Client: This site mixes exposed aromatic and aliphatic side chains with charged groups and open strand edges, so a binder has to cover greasy surface while satisfying the polar atoms beside it. The target is a DUF192 domain-containing protein from Halobacteriales, possibly just one domain of it.

Target sequence: MLFPYDESGDHTYVMRGMDFPLGIVFVGADGRINAIESAPAPGPNQDGNDIQRTGTGKYVLEVPRGWMESHEIGVGHRVTIDRS

Starting minibinder, 93 residues: QVSLDALDLTPADPPVRVTLEAASGRRVVLPMVYDPDAGAWRPDFSARGDELEESFRDEGDGDDYFFLEDNRILNLNTGEVLPYFGPMADEVR

Here is the predicted structure of the unmutated complex.
């Protein structure tokens, strides 16, 4: 899932209602990845609101956990967003 | 490089493309379609030109996963099919 913002800032994401683990990708206004945060799915007795990941960016991209690593994409790598 | 069009994305915008560049210089393209229920762009992990399906390994459990159509994911090690819906995480602030 892609979340665009008007300007770069700090964002905190929680795993509320999640059934699958995520990689949460924070992309700067310069189109570079600032951080990739891995988050587990909540366990049966775990509140997903207690699973938090914070980063700085203009865009937040959510992918399945491990997807970024499988493509060898990491911090400092370039992201381009274009209208198709 | 980020296009100016990506800075002003609205619900009326056409589908967008997210291109990620690997260390090797290889590019991975994610087609994105706006999801009004989520208020964000939903990726199509299964629709990549002539590649309709994609696999990856989860770093936490070490299992291999395979994208299916209709936002589903197959665990290749167990045969389990799970729903994958986006967005899956909410912003707190």
């Amino acid at each position: 899932m892609l979340f665009p913002y008007d300007e770069s800032g700090d964002h905190t994401y929680v795993m509320r209602g999640m059934d699958f683990p995520l990689g949460i990708v924070f992309v700067g206004a310069d189109g570079r990845i600032n951080a990739i945060e891995s988050a587990p799915a909540p366990g049966p007795n775990q509140d997903g609101n207690d699973i938090q990941r914070t980063g700085t960016g203009k865009y937040v991209l959510e992918v399945p956990r491990g997807w970024m690593e499988s493509h060898e994409i990491g911090v400092g790598h370039r992201v381009t967003i274009d209208r198709s | 490089q980020v296009s100016l069009d990506a800075l002003d994305l609205t619900p009326a915008d056409p589908p967008v493309r997210v291109t990620l560049e690997a260390a090797s210089g290889r590019r991975v393209v994610l087609p994105m379609v706006y999801d009004p229920d989520a208020g964000a762009w939903r990726p199509d992990f299964s629709a990549r030109g002539d590649e309709l399906e994609e696999s990856f390994r989860d770093e936490g459990d070490g299992d291999d996963y395979f994208f299916l159509e209709d936002n589903r994911i197959l665990n290749l090690n167990t045969g389990e099919v799970l729903p994958y819906f986006g967005p899956m995480a909410d912003e707190v602030r």

Consultant: All the structures and binding effects here are computed, and none is measured. Each mutant is compared with the parent sequence, meaning the best design up to that point.

Client: Do the replacements P43I, A89D and V92N together reduce the binder's affinity?

Consultant: No, predicted affinity stays about the same. In the binder, strand position 43 loses the target's M1, while loop residue D89 stays against the target's Y13 and trades a backbone hydrogen bond to E62 for a bond to Y5. N92 gives up backbone pairing with the target's T12. New contacts near the binder's N-terminus may compensate.

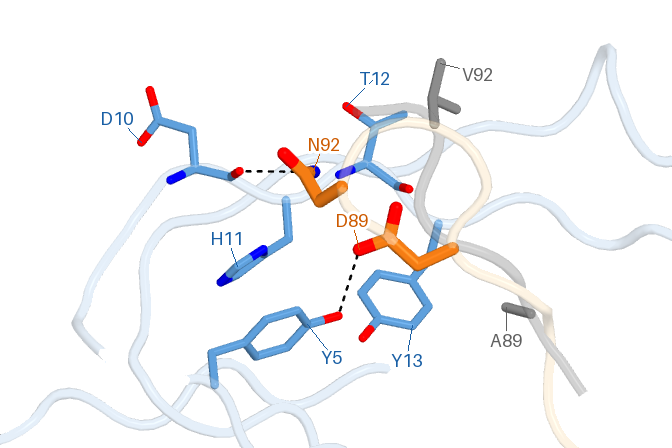
A89D and V92N near the target's Y5, T12 and Y13, with the old binder laid onto the new pose, old side chains in gray, new ones in orange and target residues in blue. The close-ups each come from a single predicted structure, whose polar contacts are dashed; some don't hold up in repeat predictions, and the text doesn't count them.

Client: Does G86R impair binding?

Consultant: No, modelled binding is left intact. The binder's loop glycine only grazes the target's M1, whereas arginine's long chain rests against it, with no evident benefit.

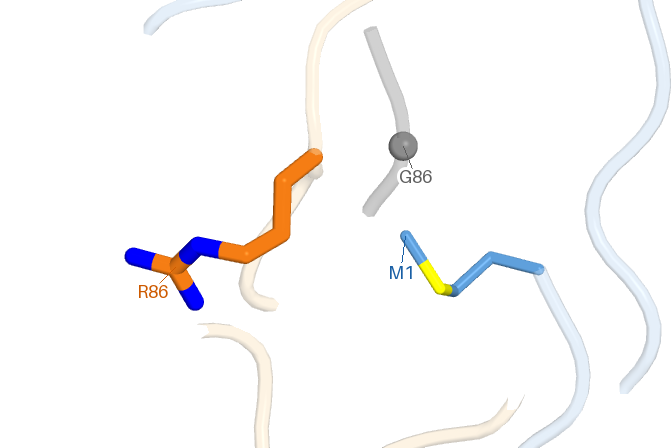
G86R beside the target's M1.

Client: Could you check whether L20E, F67M and E91K give the target a stronger partner than the parent sequence?

Consultant: No, a far weaker one is predicted, and it has no reliable pose. In the parent, the binder's strand residue L20 nestles among the target's W67, M68, I73 and V79, its F67 covers P64 and W67, and its E91 hydrogen-bonds to Y5 and H11. Burying a charge at position 20 is a plausible cause, but the three replacements cannot be separated.

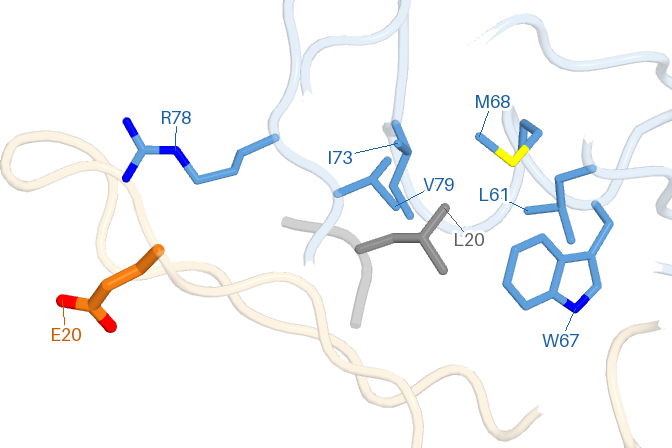
L20E near the target's W67, M68, I73 and V79, with the mutant laid onto the earlier design's pose.

Client: How does F56E alter the interaction?

Consultant: It leaves the computed strength essentially unaltered. The binder's strand phenylalanine lies against the target's P64, G66 and W67, and glutamate keeps none of those contacts. That ring appears dispensable, perhaps because the binder's L4 and D5 find new contacts elsewhere.

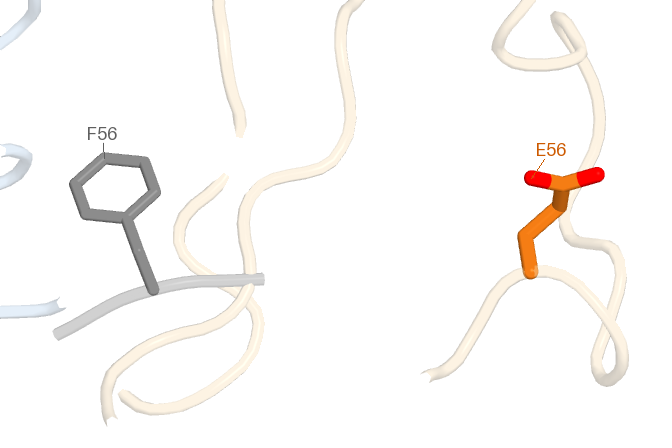
F56E, with the old binder laid onto the new pose and no target residue close enough to draw.

Client: Does binding get worse or better with Y84Q, P87R and D90R?

Consultant: Most likely neither, by prediction. Among these binder loop residues, Q84 loses the target's P64, and position 87 remains marginal. R90 turns a salt bridge with the target's R16 into a meeting of like charges, although its backbone bond to V14 survives.

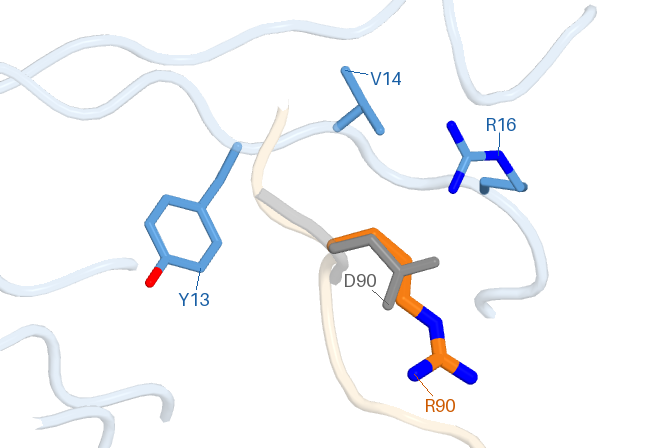
D90R near the target's Y13, V14 and R16.

Client: Would P15E, L20Y and E91R tighten or loosen the grip?

Consultant: Neither, the predictions suggest. The binder's Y20 touches the same four target residues as leucine, so this hydrophobic patch seems to accept a ring. Its E15 keeps backbone pairing with the target's S84, and R91 leaves Y5 and H11 for a salt bridge with the target's E62.

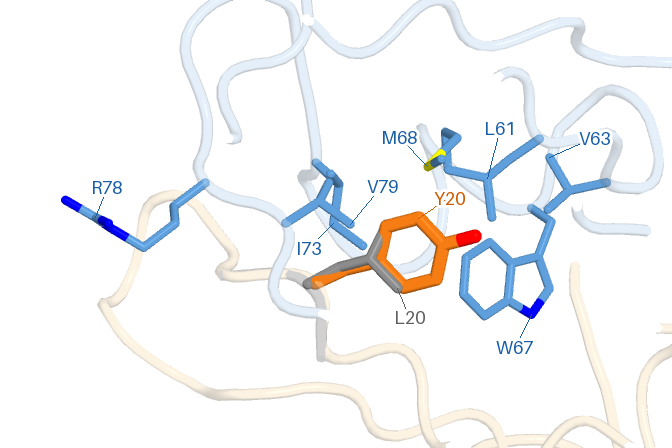
L20Y among the target's W67, M68, I73 and V79.

Client: Does E54W reduce affinity?

Consultant: No, expected affinity is much as it was. The binder's loop glutamate hydrogen-bonds to the target's W67 and H71, while tryptophan finds no lasting contact. Those bonds may be worth little in competition with water.

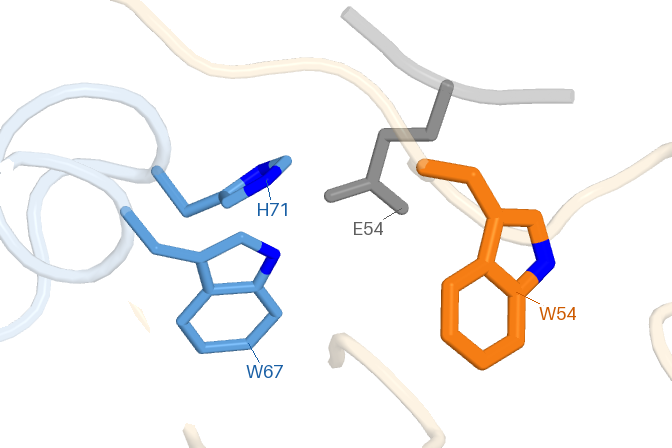
E54W near the target's W67 and H71.

Client: Does M88P impair binding?

Consultant: No, predicted binding holds. The binder's loop methionine skims the target's R16, M18 and E62, and proline skims M1, F3 and M18. One faint set of contacts replaces another.

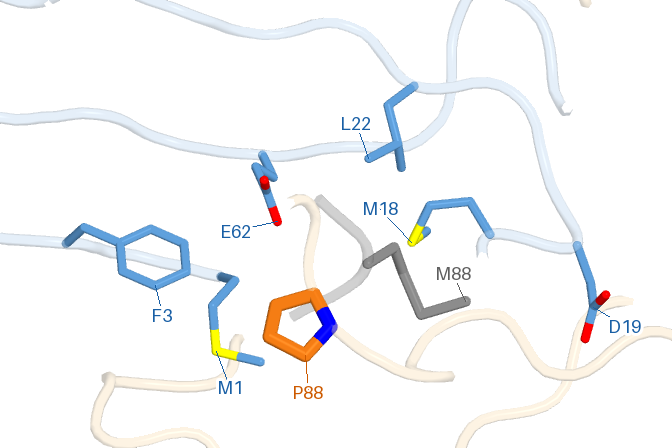
M88P near the target's M1, F3, M18 and E62.

Client: Does D90R alone give the target a stronger partner?

Consultant: No, an equivalent one in the model. The binder loses its salt bridge to the target's R16 but keeps the backbone bond to V14. That charge pair appears to contribute little.

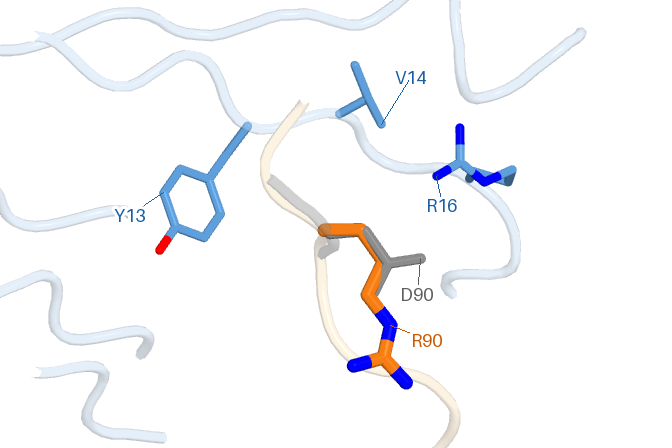
D90R beside the target's V14 and R16.

Client: How do V16I, Y65W and E91P alter the interaction?

Consultant: The predicted interaction is enhanced, and this mutant becomes the parent sequence. On the binder's first strand, the larger I16 reaches the target's I81 as well as R83. W65, on another strand, offers the target's F20 a broader ring. Loop residue P91 stays against the target's Y13 but gives up hydrogen bonds to Y5 and H11. Better nonpolar coverage or a stiffer loop could explain the gain, though no single replacement can take the credit.

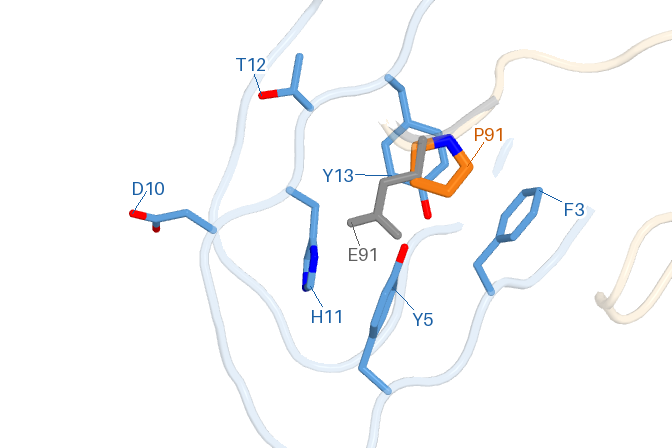
E91P near the target's F3, Y5, H11 and Y13.

Client: Is binding worse or better with E53D?

Consultant: Most likely neither, as computed. This shortens an acidic side chain in a binder loop, and neither version has a persistent contact with the target.

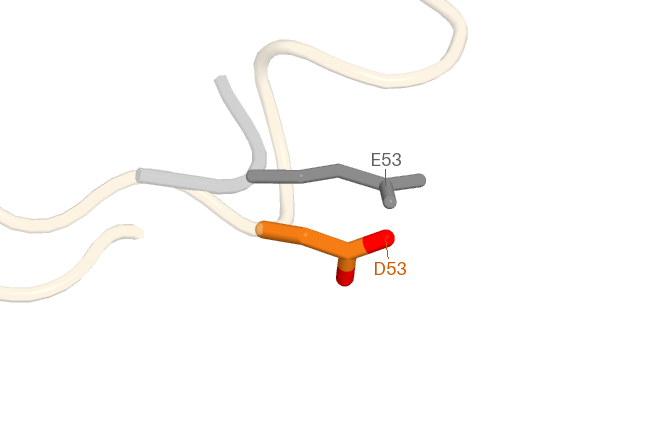
E53D, with no target residue close enough to draw.

Client: Would D13Q, V28N and Y84V tighten or loosen the grip?

Consultant: Neither is expected. The binder's Q13 loses a loop salt bridge to the target's R83, and the short V84 only brushes F20 and P64. Strand residue N28 leaves the target's W67 but stays against H71 and I73, adding a hydrogen bond to H71 that may make its polarity tolerable.

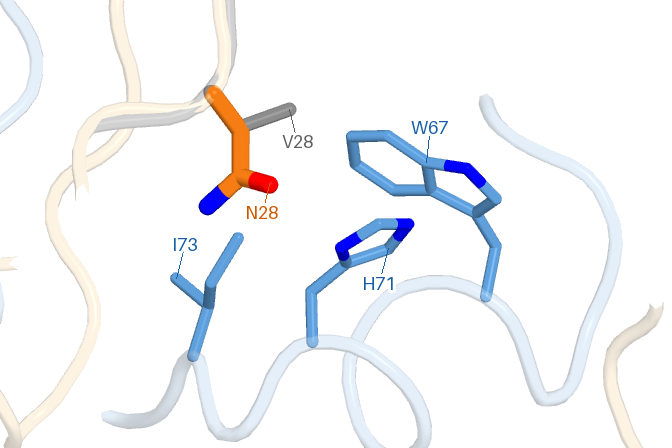
V28N beside the target's W67, H71 and I73.

Client: Does D90R reduce the affinity of the current parent?

Consultant: No, modelled affinity is about level. This time the binder loses both the salt bridge to the target's R16 and the backbone bond to V14. Its E54 gains hydrogen bonds to the target's W67 and H71, possibly offsetting that.

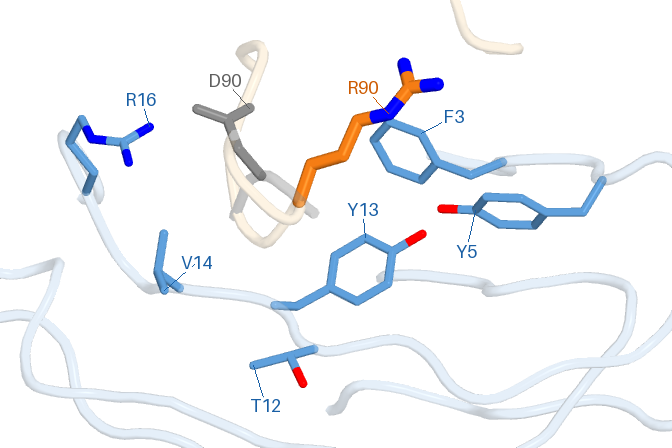
D90R near the target's T12, Y13, V14 and R16.

Client: Do A6Q, E21V and V28T impair binding?

Consultant: No, computed binding is preserved. Binder loop position 6 remains on the fringe of the target's K58. Strand residue V21 loses a bond to the target's H77 but keeps backbone pairing with R78 and leans against it. T28, shaped much like valine, retains the target's W67, loses I73 and hydrogen-bonds to H71.

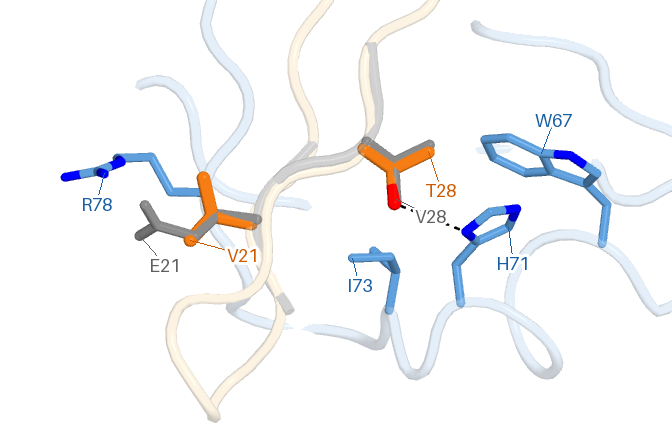
V28T and E21V near the target's W67, H71, I73 and R78.

Client: Does Y84M give the target a stronger partner?

Consultant: Yes, a stronger one is predicted, and it becomes the parent sequence. The binder's loop tyrosine touches the target's P64, whereas methionine engages both F20 and P64. The binder's P43 and F45 also gain target contacts. A flexible nonpolar chain probably fits here in a way that rigid tyrosine, polar glutamine and short valine do not.

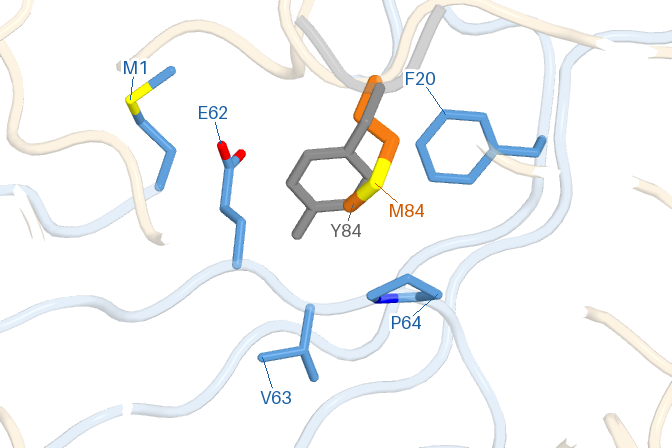
Y84M beside the target's F20 and P64.

Client: How do L7I, P14T and I16T alter the interaction?

Consultant: Its predicted strength is about unaltered. The binder's I7 loses the target's K58 and I81, and T16 leaves I81 and R83. In exchange, T16 hydrogen-bonds to the backbone of the target's D82, and loop residue T14 pairs with S84. New polar bonds may balance the lost nonpolar contact.

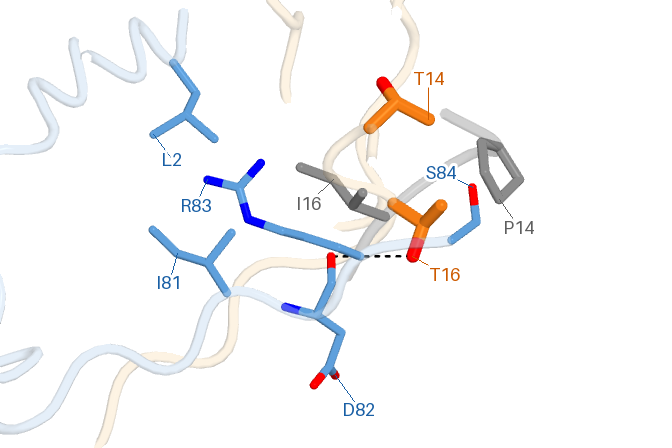
I16T and P14T near the target's I81, D82, R83 and S84.

Client: Does binding get worse or better with L7F?

Consultant: Most likely neither, according to the model. In this binder loop, phenylalanine keeps the target's I81 and reaches R83, but the backbone bond to K58 disappears. It looks like an even trade.

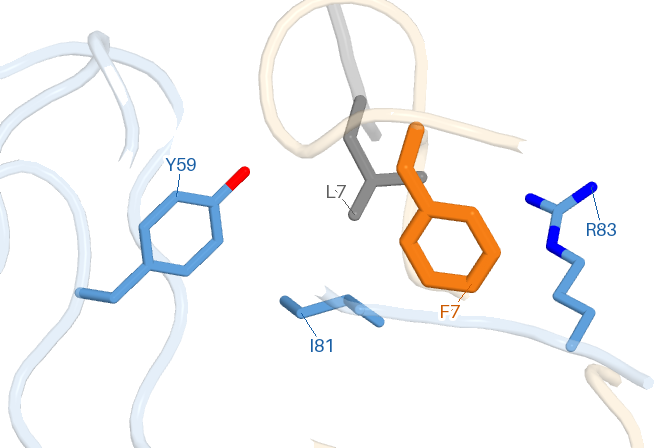
L7F near the target's Y59, I81 and R83.

Client: Would R17G, R57F and A89R tighten or loosen the grip?

Consultant: They are predicted to loosen it greatly. The binder's G17 keeps its backbone bond to the target's D82, and strand position 57 still hardly meets G66. R89 leaves the target's M15 for M18, a hydrogen bond to V14 and a salt bridge with E62. These contacts do not explain the drop. Glycine may destabilize the binder's first strand, but this mutant cannot isolate that.

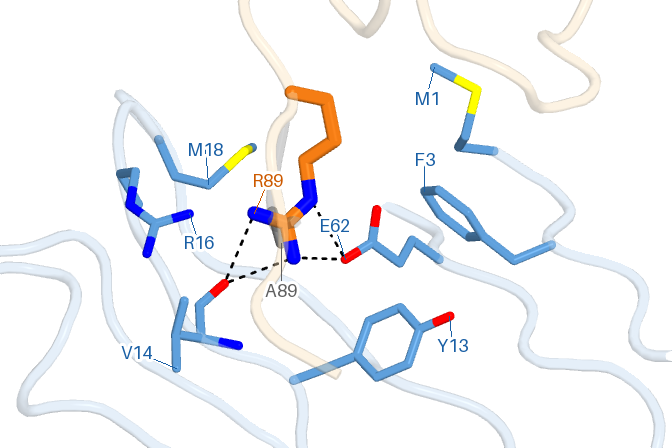
A89R near the target's V14, M18 and E62, with the old binder laid onto the new pose.

Client: Does R17F reduce affinity?

Consultant: Yes, predicted affinity falls sharply. The binder's F17 retains the backbone bond to the target's D82 and adds contact with S84, while the binder's L4 and D5 lose bonds to the target's K58 and A29. Similar losses are tolerated in other mutants, so the contacts leave the cause unclear. Both mutants lacking R17 fare badly, hinting that its charge or its support of the strand matters.

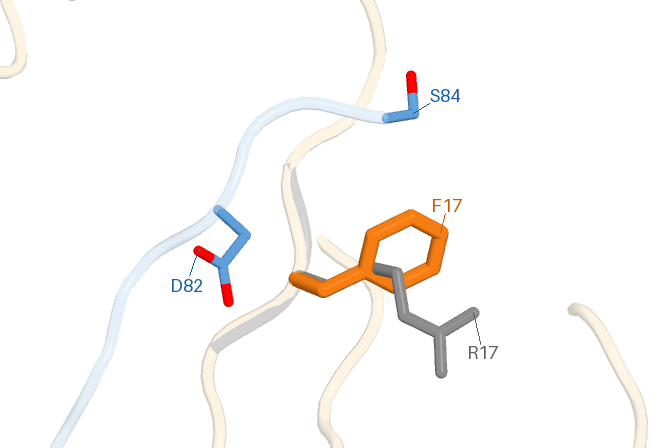
R17F beside the target's D82 and S84.

Client: Which design is best overall?

Consultant: The one carrying V16I, Y65W, E91P and Y84M. It is predicted to bind far better than the starting design, with a confidently modelled interface.

Final sequence: QVSLDALDLTPADPPIRVTLEAASGRRVVLPMVYDPDAGAWRPDFSARGDELEESFRDEGDGDDWFFLEDNRILNLNTGEVLPMFGPMADPVR

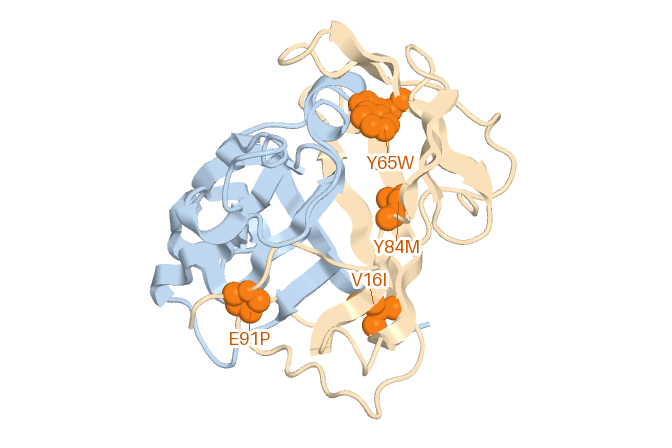
The whole final complex, with the target in pale blue, the binder in pale orange and side chains that differ from the start as orange spheres.

Client: What does this target want from a binder?

Consultant: The predictions favor backbone pairing along its strand edges combined with well-fitted nonpolar side chains. Binder residues 17, 19 and 21 pair with the target's D82, T80 and R78, while binder residue 41 pairs with L2, and 90 and 92 with V14 and T12.

For the target's F20 and P64, the predictions favor methionine at binder position 84, the only gain traced to a single replacement. Tryptophan at 65, isoleucine at 16 and proline at 91 are supported as a group. Around the target's W67, M68, I73 and V79, they favor leucine or tyrosine at binder position 20, with F67 retained over P64 and W67. Position 28 accepts valine or a small polar side chain that bonds to the target's H71.

Arginine is best kept at binder position 17. Avoid phenylalanine there, and treat glycine at 17 and a charge at 20 as suspect, since each appears only alongside other replacements. The salt bridges from binder positions 13 and 90 seem expendable, and the replacements tried at 53, 54, 56, 86 and 88 make little difference to predicted binding.